User: The target is an intracellular proteinase inhibitor BsuPI domain-containing protein from unclassified Chloroflexota, possibly a single domain of it.

Target sequence: MALEISPFFSGDQTFYCVVKVANAPEDTTLKAVWTAVDVEGVDPNILISEFELTTESENEFTFNLQNDQLWPPGSYKVEIFMDGTLEKTLEFEVQ

Starting binder: MKEAERLSPELEEAVRAILRFVFEEVEKHGKVTVEDLRRKLRRYAKSPEDARELHNRFAREASETGDEPFQQASVLFFQAYPEEQRERQ

The two are predicted to dock like this:
């Protein structure tokens, strides 16, 4: 089994992270953990949200995090877990 | 033993009460607001640390539901948290 995590991208109100999972077994659990690392008006390293899903046979997944307003400027990260193991941390910035 | 920090019994009950509140508000009004969640923080959190623990635990419990309205509520909680923290300083 090989796990490849593609670059993520951010929009005005929605963060996206694309995860490609090659040859994953059925019932693989993926989790995205979104954190505000250093963001205006927010304490450092504040958890924003988490989302967990269980795959069947798909090989590409998109995690998103929607806001009803613009995300405040600063640094953020998303951590991708597979079956409870942290596989990748992606850091990004909002202007 | 779990690796997650244990909450006081009051805070654990507060997390469940807020989850129930979000469920009820979504059923009645289709959404929950930042101000609603700020009021919950004021009611249950006695300190900035309590507020942080409430939010973190809520986000984890909400993630386990797998329902989008609860994930959205976690984002709203995140928006409310900085405002509540500043008012308590």
């Amino acid at each position: 089994m090989a796990l490849e995590i593609s670059p993520f991208f951010s929009g005005d109100q929605t963060f996206y992270c694309v995860v490609k999972v090659a040859n994953a077994p059925e019932d693989t659990t993926l989790k995205a953990v979104w954190t505000a690392v250093d963001v205006e008006g927010v304490d450092p390293n504040i958890l924003i949200s988490e989302f967990e899903l269980t795959t069947e046979s798909e090989n590409e997944f998109t995690f998103n995090l929607q806001n009803d307003q613009l995300w405040p400027p600063g640094s953020y990260k998303v951590e991708i877990f597979m079956d409870g193991t942290l596989e990748k941390t992606l850091e990004f910035e909002v202007q | 033993m779990k690796e997650a920090e244990r909450l006081s019994p009051e805070l654990e009950e507060a997390v469940r009460a807020i989850l129930r509140f979000v469920f009820e508000e979504v059923e009645k009004h289709g959404k929950v607001t930042v101000e609603d969640l700020r009021r919950k923080l004021r009611r249950y959190a006695k300190s900035p640390e309590d507020a942080r623990e409430l939010h973190n635990r809520f986000a984890r419990e909400a993630s386990e539901t797998g329902d989008e309205p609860f994930q959205q509520a976690s984002v709203l909680f995140f928006q409310a948290y900085p405002e509540e923290q500043r008012e308590r300083q």

Expert: All structures and binding effects here are computed estimates, with no experimental test behind them.

User: I'm worried that p.His55Leu, p.Asn56Leu, p.Glu68His and p.Gln79Leu might wreck binding. The binder's His55 and Asn56 contact target Leu47, Glu68 grazes target Gln66, and Gln79 hydrogen-bonds to target Asn67, Asp68 and Gln69. Should I be?

Expert: Yes, binding is predicted to worsen, and no reliable pose emerges. Losing His55's hydrogen bond to the target backbone may contribute, but the substitutions can't be separated.

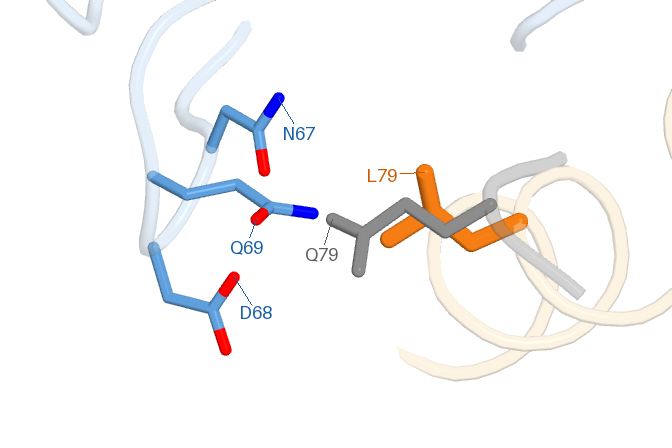
p.Gln79Leu overlaid on the incumbent's pose near target Asn67, Asp68 and Gln69, with the old side chain gray, the new orange and the target blue. Here and below, any dashes link polar atoms that lie close in one sampled model; the text counts only contacts that most of the models share.

User: Binder Val75 rests against target Leu65, Asn67 and Trp71. Would p.Val75Ile be worth keeping?

Expert: No, predicted binding declines and the placement becomes uncertain. The site may fit valine too closely to accept another carbon.

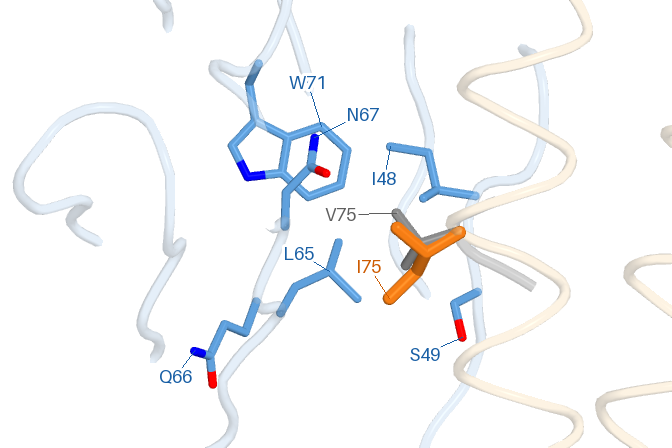
p.Val75Ile beside target Leu65, Asn67 and Trp71.

User: Binder Phe78 nestles among target Ala36, Val42, Ile46, Ile48 and Trp71. Does p.Phe78Tyr improve complementarity?

Expert: No, modeled binding worsens, with no convincing pose. This hydrophobic pocket seems suited to phenylalanine, and a buried hydroxyl would probably lack a partner.

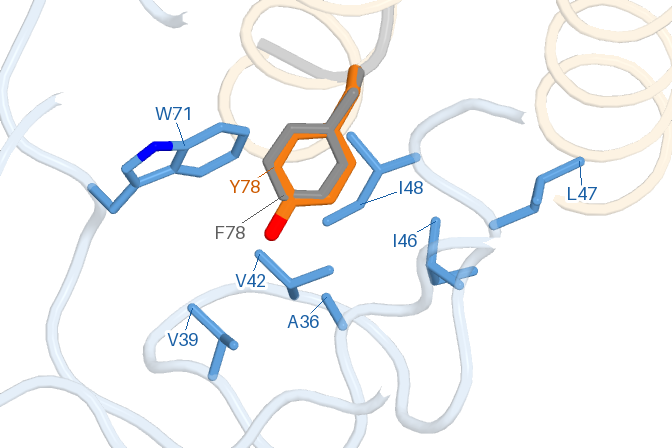
p.Phe78Tyr among target Ala36, Val42, Ile46, Ile48 and Trp71.

User: Take p.Gly66Phe, p.Gln71Met, p.Ser74Gly and p.Phe78Met. Binder Gly66 grazes target Phe51, Gln71 leans on it, Ser74 meets target Ser49, and Phe78 fills the pocket. Stronger or weaker than the incumbent?

Expert: Weaker, by prediction, and without a settled pose. Methionine gives up the ring and glycine may loosen the helix, though neither is tested alone.

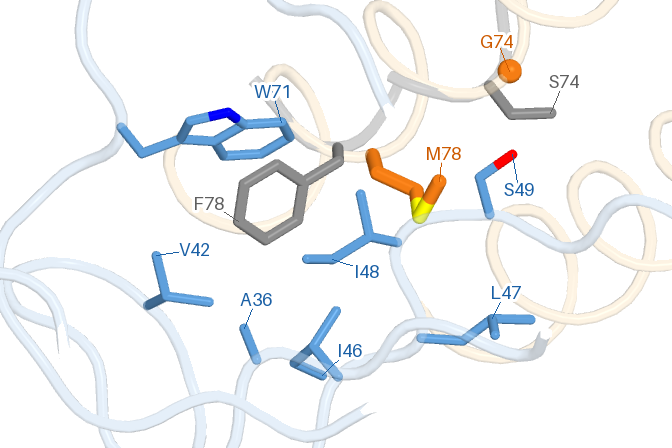
p.Phe78Met and p.Ser74Gly overlaid on the incumbent's pose near target Ile46, Ile48 and Ser49.

User: Should I worry about p.Gln71Ser, p.Gln79Lys and p.Arg86Lys? Binder Gln71 contacts target Phe51, Gln79 bonds to the target's Asn67–Gln69 loop, and Arg86 brushes target Gly41.

Expert: Yes, binding is expected to suffer, and the complex is poorly defined. One possible cause is that serine is too short to reach target Phe51.

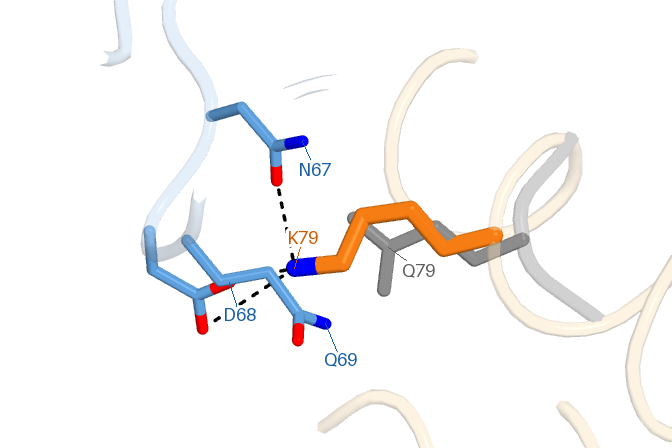
p.Gln79Lys beside target Asn67, Asp68 and Gln69.

User: Are p.Glu68Ser, p.Val75Asp, p.Phe78Val and p.Pro82Phe worth adopting? Binder Glu68 skims target Gln66, Val75 and Phe78 both touch target Trp71, and Pro82 touches target Val42.

Expert: No, computed binding declines, leaving no trustworthy pose. Burying a charge while shrinking the pocket's occupant plausibly undermines the hydrophobic center.

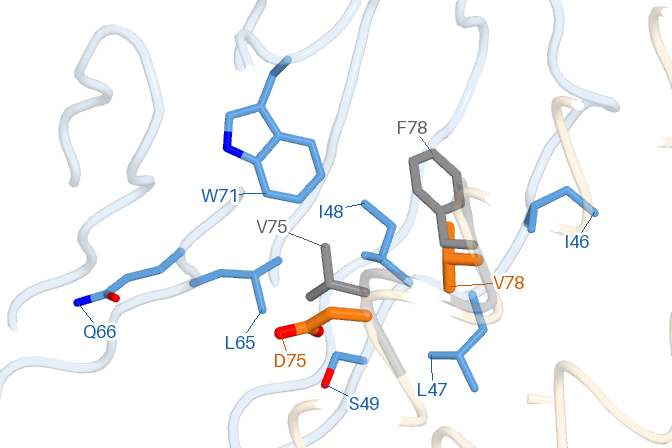
p.Val75Asp and p.Phe78Val overlaid on the incumbent's pose near target Ile48, Leu65 and Trp71.

User: Do p.Ser74Ala, p.Val75Leu and p.Tyr81Phe improve the fit? Binder Ser74 meets target Ser49, Val75 lies against target Leu65, and Tyr81 touches target Ile46 and hydrogen-bonds to target Asp43.

Expert: No, predicted binding worsens and the docking is unresolved. Leucine may crowd the valine site, or the lost hydroxyls may matter.

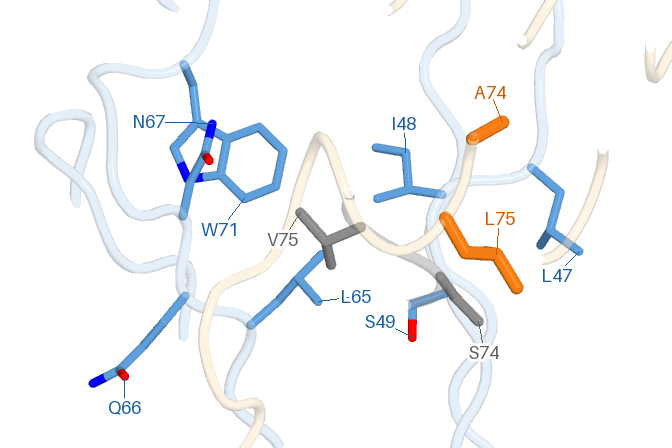
p.Val75Leu and p.Ser74Ala near target Ser49, Leu65 and Trp71.

User: Binder Gln79 hydrogen-bonds to target Asn67, Asp68 and Gln69. Is the p.Gln79Met candidate stronger or weaker?

Expert: Stronger in the prediction, so it replaces the starting design as incumbent. Met79 lies against target Asn67, Gln69 and Pro72. Binder Arg52 gains a salt bridge to target Asp43 and Gln72 bonds to the backbone of target Gln66, while Ser63 loses its bond to target Glu50. Flexible, nonpolar packing apparently serves this loop better than exposed hydrogen bonds, which compete with water.

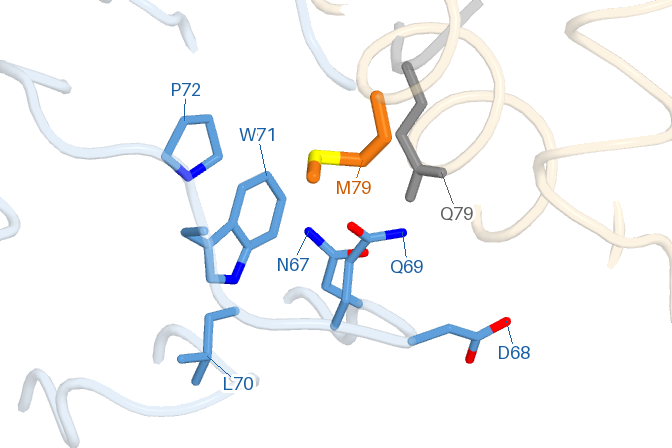
p.Gln79Met beside target Asn67, Gln69 and Pro72.

User: Might p.Ala59Gly, p.Leu76Val and p.Tyr81Glu wreck binding? Binder Ala59 touches target Leu47, Leu76 skims target Asn67 and Asp68, and Tyr81 contacts target Val42 and bonds to target Asp43.

Expert: They are predicted to weaken it, and no clear pose remains. Repulsion between the new glutamate and target Asp43 is one plausible cause.

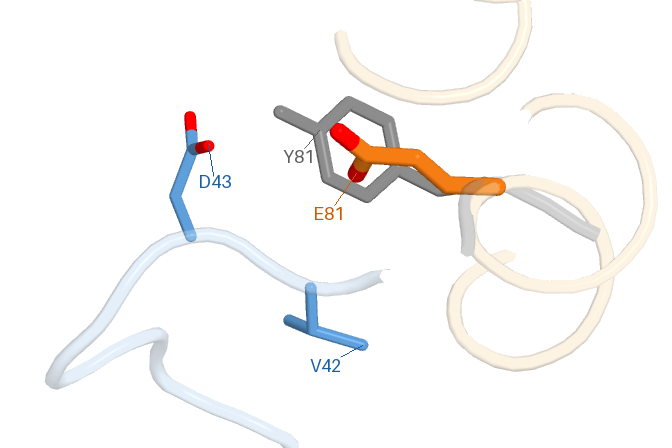
p.Tyr81Glu beside target Val42 and Asp43.

User: With binder Met79 in place, Phe78 occupies the same hydrophobic pocket. Is p.Phe78Tyr worth keeping on this background?

Expert: No, modeled binding falls sharply, again without a dependable pose. The pocket still appears to reject the hydroxyl.

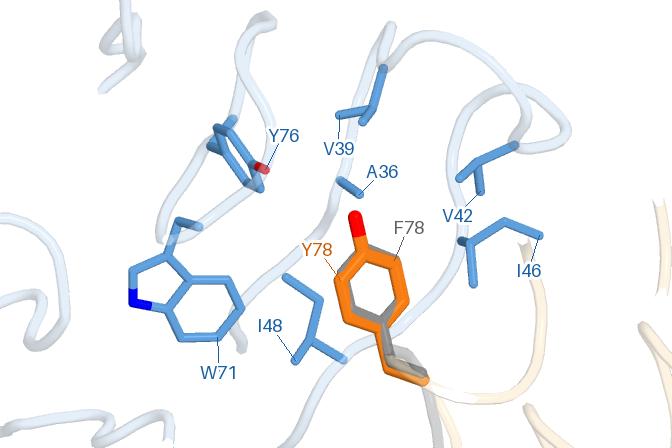
p.Phe78Tyr among target Ala36, Val39, Ile48, Trp71 and Tyr76.

User: Do p.Arg52Glu, p.Gln71Asn, p.Phe78Met and p.Pro82Glu improve complementarity? Binder Arg52 pairs with target Asp43, Gln71 contacts target Phe51, Phe78 fills the pocket, and Pro82 touches target Val42.

Expert: No, predicted binding is much worse, and the binder can't be placed reliably. Adding acids near an acidic loop and removing the ring could both hurt.

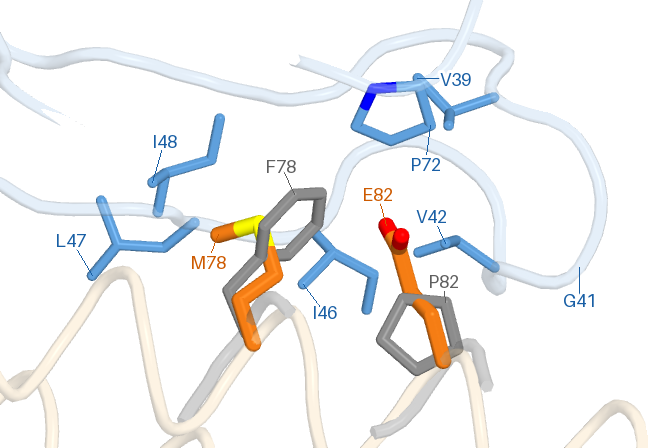
p.Phe78Met and p.Pro82Glu overlaid on the incumbent's pose near target Val42, Ile46 and Ile48.

User: Consider p.Lys2Pro, p.Arg60His, p.Ser63Gly and p.Gly66Arg. Binder Lys2 and Gly66 make no lasting contact, Arg60 grazes target Leu47, and Ser63 rests on target Glu50. Stronger or weaker?

Expert: Stronger, as modeled, and this becomes the incumbent. Binder Arg66 forms a salt bridge with target Glu52 and a hydrogen bond with target Thr54, while His60 bonds to target Glu50. Gly63 only skims that strand, and Pro2 stays uninvolved. Partnering the strand's acids probably helps, though no single substitution can be credited.

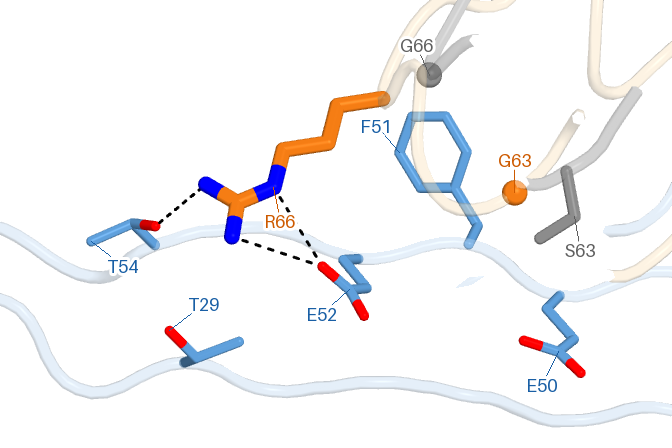
p.Gly66Arg and p.Ser63Gly near target Glu50, Glu52 and Thr54.

User: Should p.Met1Thr, p.Asp67Gly and p.Met79Leu worry me? Binder Met1 touches target Leu47, Asp67 brushes target Phe51, and Met79 lies on target Asn67, Gln69 and Pro72.

Expert: Yes, binding is predicted to drop steeply, with the pose in doubt. Branched leucine may follow the loop less well than methionine, but the other substitutions could also be responsible.

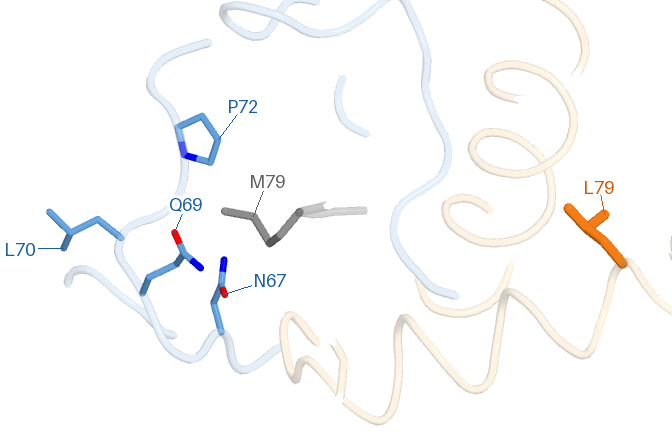
p.Met79Leu overlaid on the incumbent's pose near target Asn67, Gln69 and Pro72.

User: Binder Gln85 only grazes target Gly41, Val42 and Asp43. Would p.Gln85Met be worth keeping?

Expert: Yes, predicted binding improves greatly, making this the incumbent. Met85 itself just brushes target Asp43. Binder Asn56 gains contact with target Leu47 and Arg86 with target Val42, but His55 and Tyr81 lose hydrogen bonds, Pro82 leaves target Val42, and Glu64 approaches the like-charged target Glu50. These contacts don't explain so large a gain.

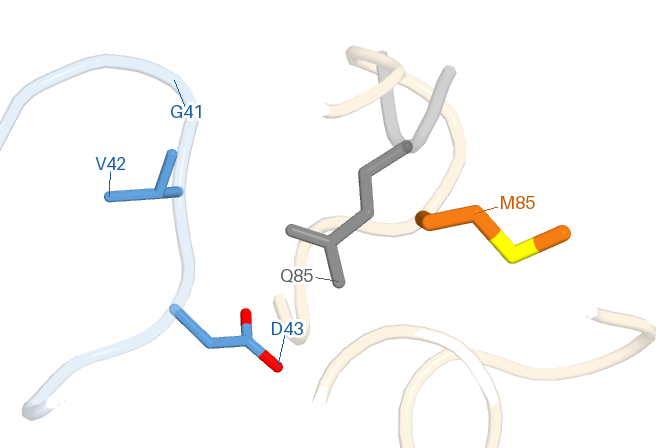
p.Gln85Met beside target Gly41, Val42 and Asp43.

User: Binder Arg52 touches target Ile46 and forms a salt bridge with target Asp43. Does p.Arg52Asp improve complementarity?

Expert: No, computed binding is far worse, and no credible pose survives. Attraction to target Asp43 likely turns into repulsion, consistent with the earlier candidate carrying glutamate here.

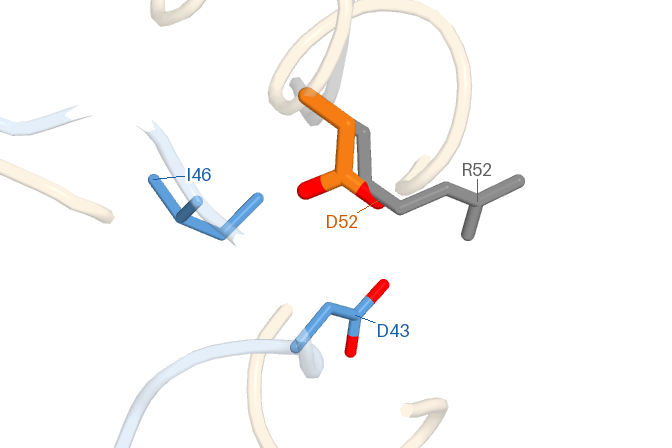
p.Arg52Asp overlaid on the incumbent's pose near target Asp43 and Ile46.

User: Binder His55 now rests on target Ile46, while Asp67 and Pro82 have no persistent contacts. Is a candidate with p.His55Asn, p.Asp67Ser and p.Pro82Val stronger or weaker?

Expert: It is predicted to be stronger, and all three carry forward. Binder Asn55 restores the hydrogen bond to target Leu47's backbone, Ser67 grazes target Phe51, and Val82 and Met85 settle against target Val42, which Phe78 and Arg86 leave. Binder Gln71 bonds to target Ser49, and Gln72 to target Gln66's backbone. The restored bond and new packing may both contribute.

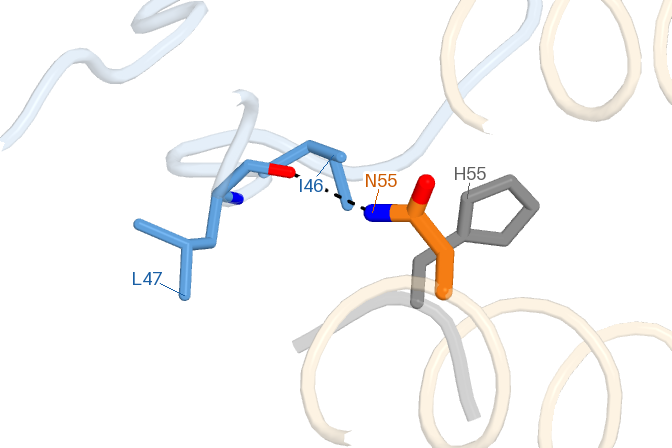
p.His55Asn beside target Ile46 and Leu47.

User: Which design comes out best, and what does this target want?

Expert: That last candidate, which has a confidently modeled interface and predicted binding far better than the start.

Final binder: MPEAERLSPELEEAVRAILRFVFEEVEKHGKVTVEDLRRKLRRYAKSPEDARELNNRFAHEAGETRSEPFQQASVLFFMAYVEEMRERQ

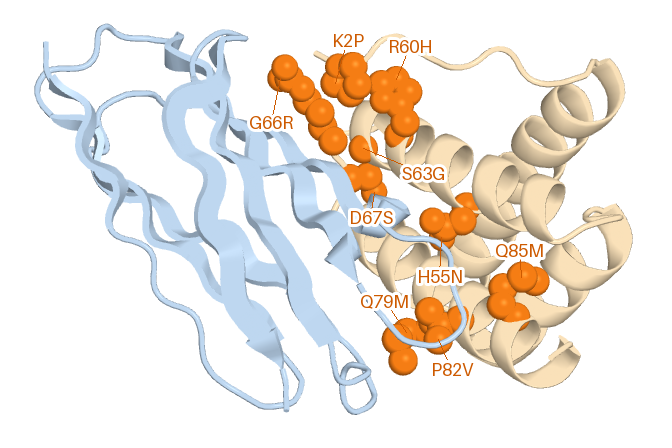
The final complex, with the target pale blue, the binder pale orange and side chains that differ from the start as orange spheres.

The predictions favor a closely fitted hydrophobic center on the binder's fourth helix: Phe78 in the pocket of target Ala36, Ile46, Ile48 and Trp71, small Val75 against target Leu65, and flexible Met79 reaching target Pro72. Binder Tyr81, Val82 and Met85 cover target Val42.

Around that center, they favor partners for the target's acids: binder Arg52 for Asp43, His60 for Glu50 and Arg66 for Glu52. Binder Asn55 and Asn56 supply hydrogen bonds to target Leu47's backbone. Support for His60, Arg66, Asn55 and Val82 comes only from combined substitutions.

The clearest things to avoid in these predictions are a hydroxyl at binder position 78, extra bulk at 75 and a negative charge at 52.